Substitutions in a minibinder against a HicB family antitoxin

The starting design is a 67-residue minibinder that lays one strand along a strand of its target, a type II toxin-antitoxin system HicB family antitoxin, so that the two proteins share a sheet. All structures and effects described here come from a structural model, and are plausible predictions that no experiment has checked.

Target sequence: MVDQYSIRIHIEEVENGQYLATSDEIPGLIAQGRTIEEAMEIAHDVARRLLESYKEHGDPLPDGLRRAKPGIDLDIAVTA

Starting binder sequence: SEIEDKVRELMRKGKVSLYLIMEYIGEGIYAYLEVEKNPGAELSEEDIEILEEFLEEMEDVAEALSQ

Predicted starting complex, target first:
Amino acid sequence: MVDQYSIRIHIEEVENGQYLATSDEIPGLIAQGRTIEEAMEIAHDVARRLLESYKEHGDPLPDGLRRAKPGIDLDIAVTA
Amino acid sequence: SEIEDKVRELMRKGKVSLYLIMEYIGEGIYAYLEVEKNPGAELSEEDIEILEEFLEEMEDVAEALSQ
């Protein structure tokens, strides 16, 4: 069985022109960057490290994670 | 970048919300950016062109985050 799930991370501008990345699905995912690109990169790294920590310590994944539908839209294109 | 600054203005005007989507399949990661028009907002033709250019520019960033 292949584990499939997705994470939705909201990126919003905060004071002083920086960007905050947060997710309702992963408590503790908080990242901040000076550009949208930087916030994306940091959020990705933080999310990856949090998920690796759950796996390493045998902790359950957060309840909010949504599994991808089986047999589906495999390649997700950048939307316009 | 100049296009990123233009998108920032659209966000400041409350026209759009920005999301990073990370899809995990086995040990693989797919990442992409999603832009959503906020309720009650109006997007001009110029706004749409800005958003399309931004998403195209960010495609390389999202690909670098994938796997």

In the binder's first strand, L18, L20, M22 and Y24 form backbone hydrogen bonds with target I11, I9, I7 and Y5, respectively. Their side chains face a largely hydrophobic surface between that target strand and the helix carrying target I36, M40, H44 and L51. The binder's second helix rests against this same helix. On the other face of the sheet, E34 and E36 of the binder's second strand form salt bridges with target R8, while R8 and R12 of its first helix meet target E13. Each mutant is made from, and compared with, the best design so far, called the template.

1. R8S+L20N is predicted to bind worse than the starting design. Binder N20 keeps the backbone bond to target I9 and still touches target M40, but no longer packs against I9. Binder position 8 trades its contact with target E13 for a hydrogen bond to target Y19. A polar amide in hydrophobic surroundings is the likelier cost, although the two substitutions are not separated.

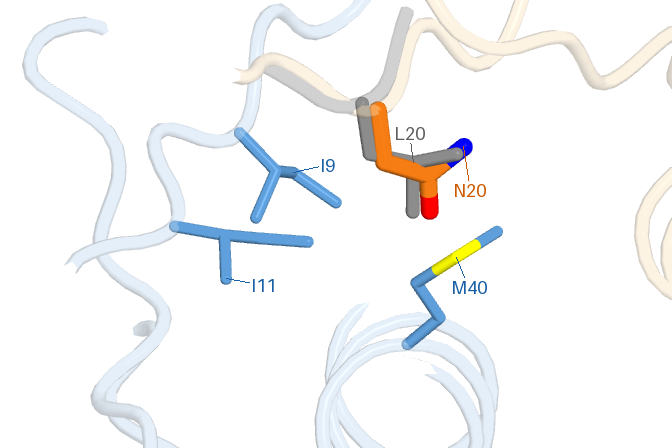
L20N beside target I9, I11 and M40, with the old side chain in gray, the new one in orange and target residues in blue. Here and below, any dashes link polar atoms that lie close in one sampled model; some don't hold up in repeat predictions, and the text doesn't count them.

2. Y24V+I25Y increases predicted affinity and becomes the template. Binder V24 keeps the backbone bond and packing with target Y5 but gives up the tyrosine's contacts with target I7 and L51. Binder Y25 lies against target Q4, as the isoleucine did. These contacts do not explain the gain; valine's preference for strands may contribute, but either substitution could be responsible.

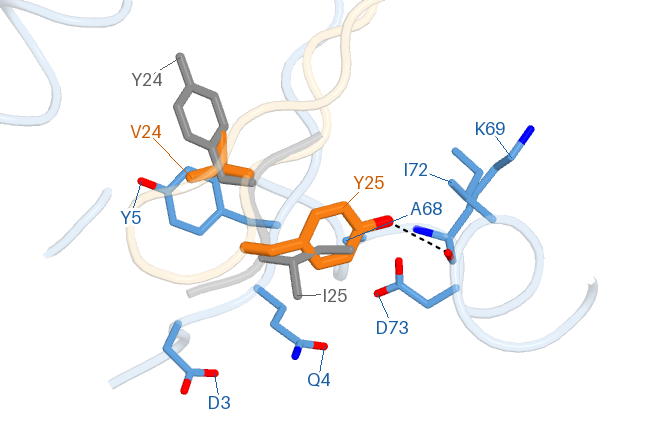
Y24V+I25Y with target Q4, Y5, A68, K69 and I72.

3. R12Q+Y19F is predicted to be harmless, without improving on the template. Binder Q12 replaces the salt bridge to target E13 with a hydrogen bond and packing, and F19 covers target R8, I9 and H10 just as tyrosine did. Binder G26 loses its backbone bond to target D3. Neither the charge nor the hydroxyl appears essential.

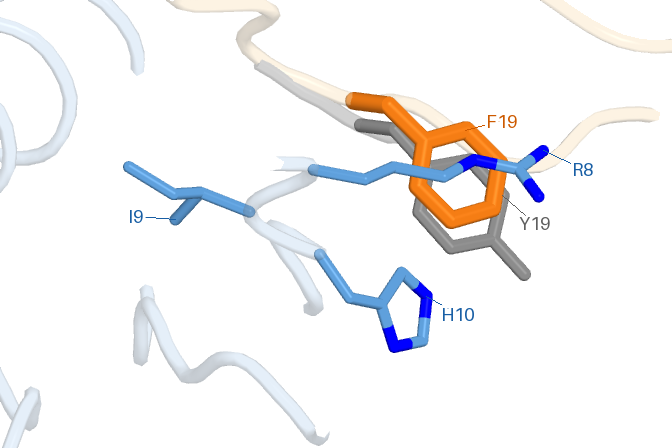
Y19F with target R8, I9 and H10.

4. Y25F+I29V leaves predicted affinity about the same. Binder F25 still leans on target Q4, suggesting that the hydroxyl adds little in this template. Binder I29 only grazes target H44 and R48, and valine grazes H44 alone, so there is little contact to lose.

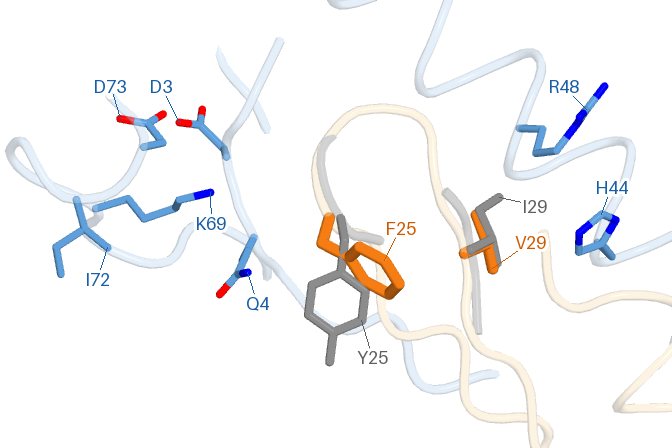
Y25F+I29V with target Q4, H44, R48, K69 and I72.

5. With R8Q+R12Y, predicted binding is essentially unchanged. Binder Y12 loses the salt bridge and hardly reaches target E13, but Q8 now hydrogen-bonds to that glutamate and packs against target Y19. Binder L55 also picks up target V78. The new contacts may offset the lost charge pair, or that pair may be worth little.

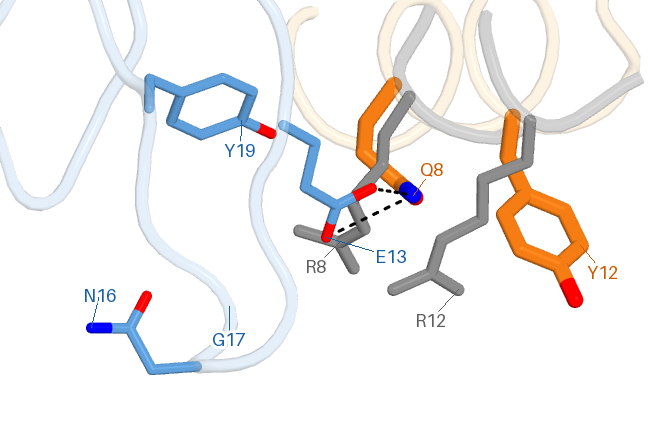
R8Q+R12Y near target E13, N16, G17 and Y19.

6. Y19F+L20K is predicted to be very harmful. The mutant cannot be placed reliably on the target, so its contacts cannot be read. Since Y19F is tolerated in mutant 3, suspicion falls on the lysine. Binder L20 sits against target I9 and M40 in the middle of the paired strand, where burying an unpartnered charge should be costly.

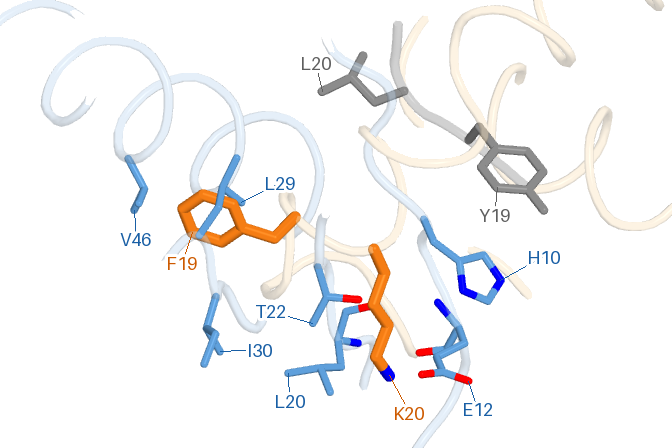
Y19F+L20K laid onto the template's pose, with target H10, E12, L20, T22, L29, I30 and V46.

7. Predicted affinity decreases with L18Y+M22F, and the template stays. Both binder positions keep their backbone bonds and packing partners, while F22 adds target A43 and binder E23 gains target A68. The loss therefore cannot be traced to a missing contact. One or both rings may fit less comfortably between the target's strand and helix than the aliphatic side chains do.

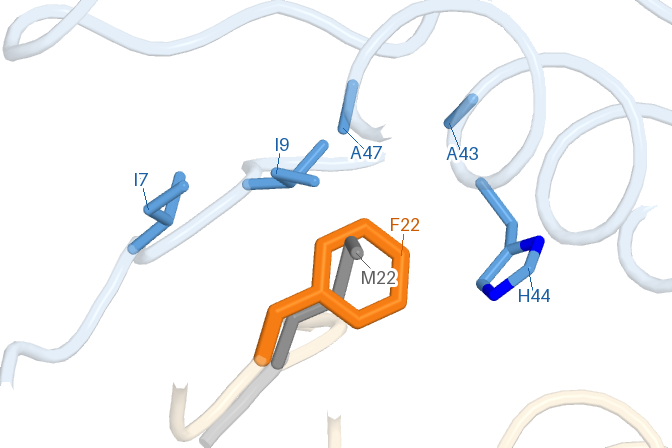
M22F among target I7, I9, A43, H44 and A47.

8. Y30V+E34Q is predicted to be harmless. Binder position 30 loses its packing against target I72, and the salt bridge from position 34 to target R8 dwindles to a glancing contact. Both interactions seem dispensable, the latter perhaps because binder E36 remains available to pair with the same arginine.

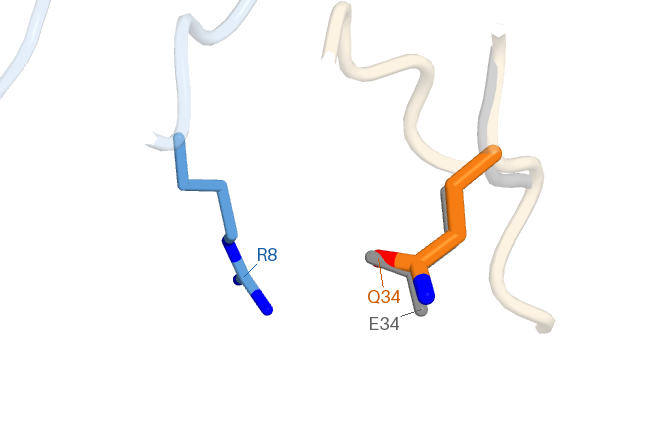
E34Q beside target R8.

9. L20Y+I29Y is predicted to bind about as well as the template. Binder Y20 preserves the leucine's contacts with target I9 and M40 and adds packing and a hydrogen bond with target H44. Binder Y29 settles against target H44 and R48, while binder M22 loses target I9. A large, mostly nonpolar residue can apparently fit at position 20 here, possibly at its neighbour's expense.

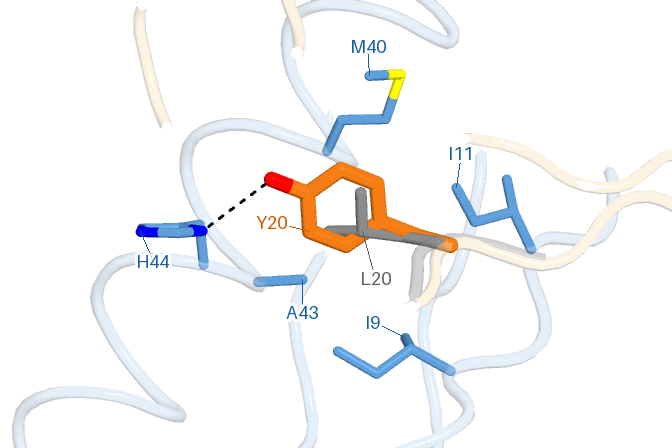
L20Y among target I9, I11, M40, A43 and H44.

10. R12Q+E36D makes no appreciable difference to predicted affinity. Binder Q12 again offers target E13 a hydrogen bond in place of a salt bridge. Binder D36, though shorter than glutamate, still pairs with target R8, which suggests that either acid serves.

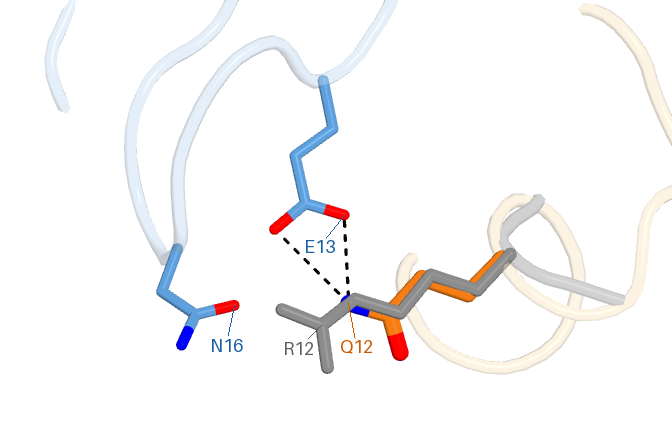
R12Q near target E13 and N16.

11. R8K+E34L is neutral in the prediction. Binder K8 rests on target Y19 instead of target E13, and L34 has no lasting contact with the target. As in mutant 8, the bridge from binder position 34 to target R8 goes without an evident penalty.

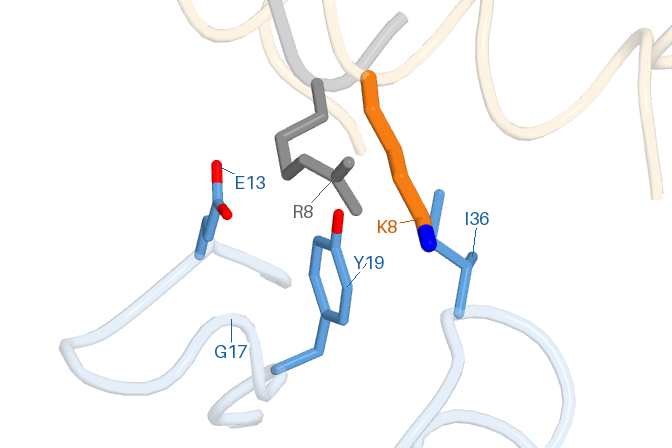
R8K with target E13, G17, Y19 and I36.

12. E4V+M22L is predicted to be helpful, and both substitutions pass into the template. Binder V4 only brushes target I36, giving up the glutamate's hydrogen bond to that backbone and its contact with target T35. Binder L22 keeps the backbone bond to target I7 and packing with target I9 and H44, but loses target A47. The contacts offer no clear reason for the gain. Leucine, being less flexible than methionine, may be cheaper to hold in place, but its effect is not isolated.

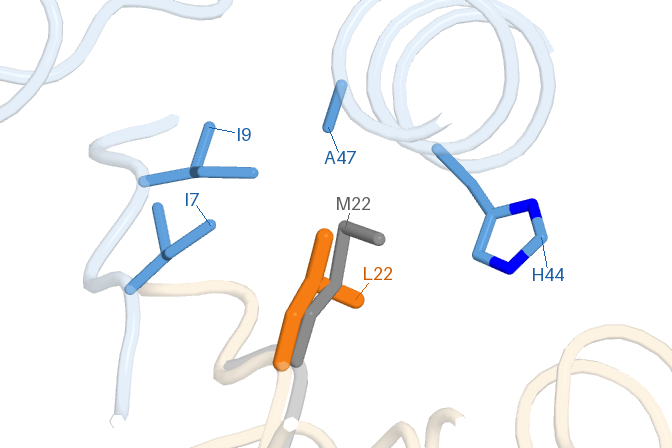
M22L among target I7, I9, H44 and A47.

13. G26D+V61F is predicted to bind much like the new template. Binder D26 loses the glycine's backbone hydrogen bonds to target D3 and K55, while F61 meets the same target E37 and M40 as valine. Elsewhere, binder E23 gains a bond to the backbone of target K69, and binder Y32 leaves target L74. The loop's bonds look replaceable, and position 61 seems to have room for a ring.

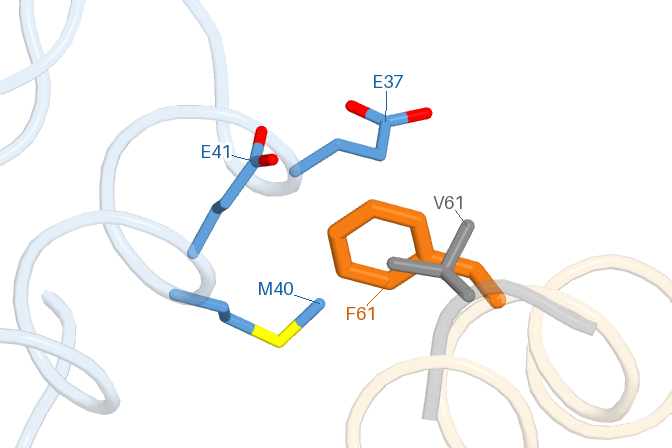
V61F with target E37, M40 and E41.

14. Predicted affinity holds steady with R12K+E23D. Binder K12 retains a positive charge but not the salt bridge to target E13, further evidence that this pair matters little. Binder D23 keeps the hydrogen bond to target S6 and shifts its packing from target I72 to A68.

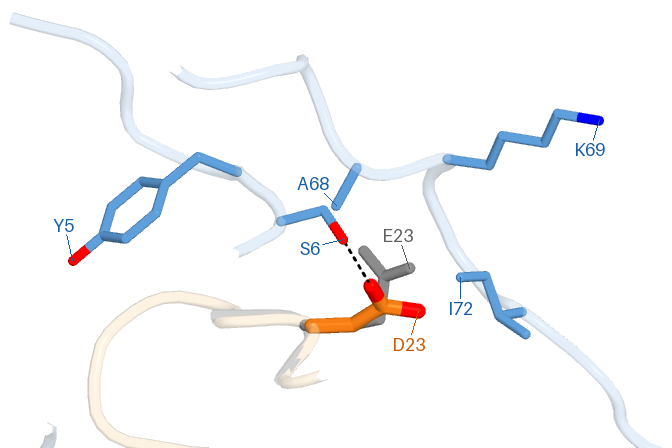
E23D near target Y5, S6, A68, K69 and I72.

15. I29V+A64E is predicted to be harmless and is not carried forward. Binder V29 again just skims target H44, and position 64 makes no persistent target contact as either alanine or glutamate, which probably explains why it accepts a charge. Binder K37 loses its contact with target A80 at no apparent cost.

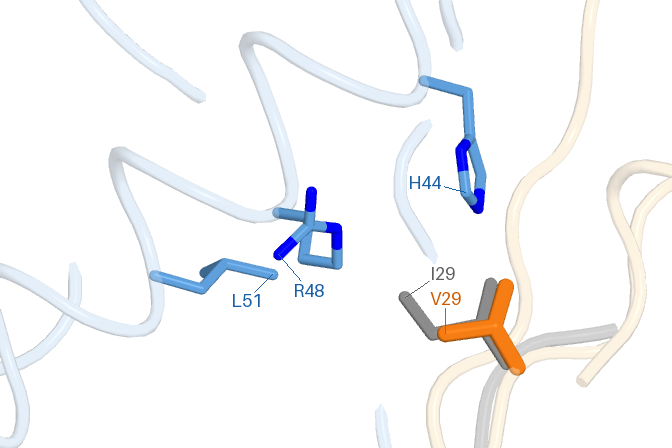
I29V near target H44, R48 and L51.

16. L20Y+V24Y is predicted to bind far worse. No reliable pose emerges to show what becomes of the packing of binder L20 on target I9 and M40, or of binder V24 on target Y5 and L51. Each tyrosine has been accommodated before, Y20 in mutant 9 and Y24 in the starting design, but separately and alongside binder M22. Two rings flanking L22 may overcrowd this face of the strand; tolerance in one background need not transfer to another.

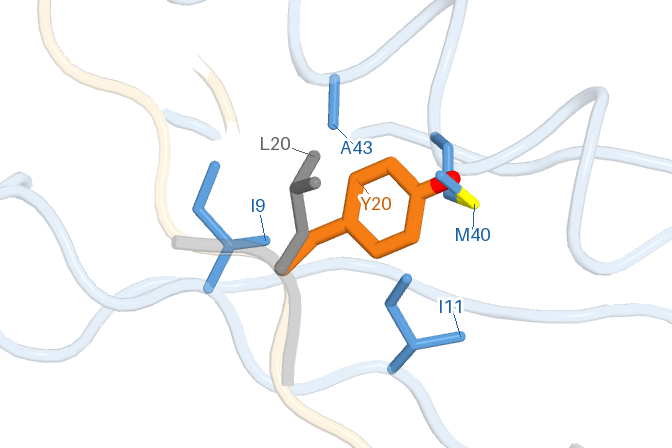
L20Y laid onto the template's pose, with target I9, I11, M40 and A43.

17. R12N+Y25M has little effect on predicted binding. Binder N12 hydrogen-bonds to target E13 in place of the salt bridge. In this template binder Y25 reaches target Q4, A68, I72 and the K69 backbone, whereas methionine keeps only Q4; binder Y32 also loses target L74. The tyrosine's extra reach thus seems optional.

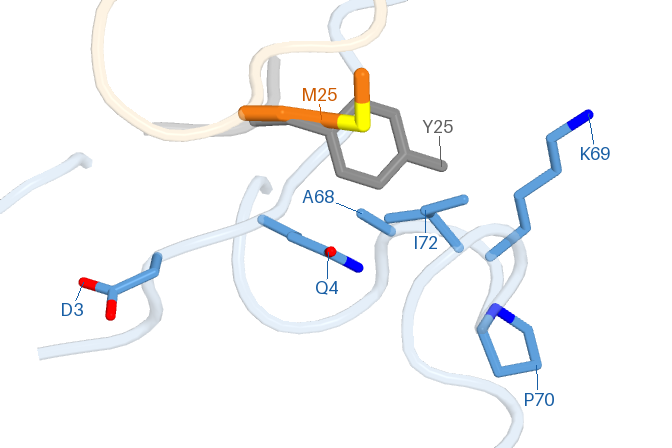
Y25M with target Q4, A68, K69 and I72.

18. A31P+L65M is predicted to bind better and becomes the template. Binder P31 packs against target H44, where alanine made no steady contact, and binder I29 gains both packing and a backbone hydrogen bond with that histidine. Binder M65 still covers target M40, E41 and H44 but loses the leucine's backbone bond to H44, and binder V61 leaves target M40. A closer fit around the histidine plausibly explains the gain, though neither substitution can be credited alone.

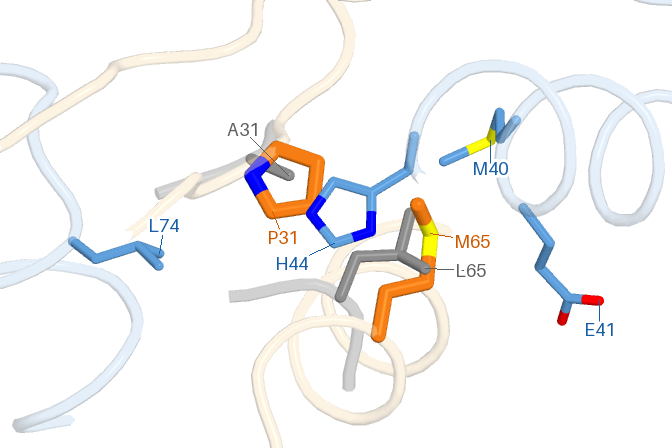
A31P+L65M with target M40, E41, H44 and L74.

The best design overall is mutant 18, which carries E4V+M22L+Y24V+I25Y+A31P+L65M. It is predicted to bind far better than the starting design, and its interface is modelled with confidence.

Final binder sequence: SEIVDKVRELMRKGKVSLYLILEVYGEGIYPYLEVEKNPGAELSEEDIEILEEFLEEMEDVAEAMSQ

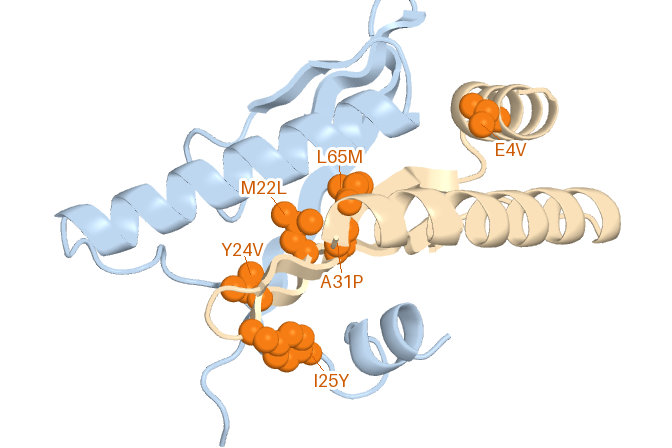
The whole final complex, with the target in pale blue, the binder in pale orange and side chains that differ from the start as orange spheres.

The predictions favor a binder whose strand pairs with the target from Y5 to I11 and presents moderately sized aliphatic side chains to the surface between target strand and helix. Leucines at binder positions 18, 20 and 22, with valine at 24, make the best combination tried. They also favor close, nonpolar packing around target M40 and H44, supplied by binder I29, P31, L33 and M65. Binder F54, M58 and V61 continue that cover over target I36 and E37, although of these only position 61 is varied.

The edges are more forgiving. Binder positions 8 and 12 accept several side chains near target E13, position 19 takes tyrosine or phenylalanine, and position 25 takes either ring or methionine. Either acid at binder position 36 pairs with target R8, and a second acid at 34 appears unnecessary. What the predictions argue against lies mainly on the paired strand: a small polar or charged residue at binder position 20, and aromatic rings together at 18 and 22 or at 20 and 24. On this face, they favor side chains that fit alongside their neighbours over those that simply touch more of the target.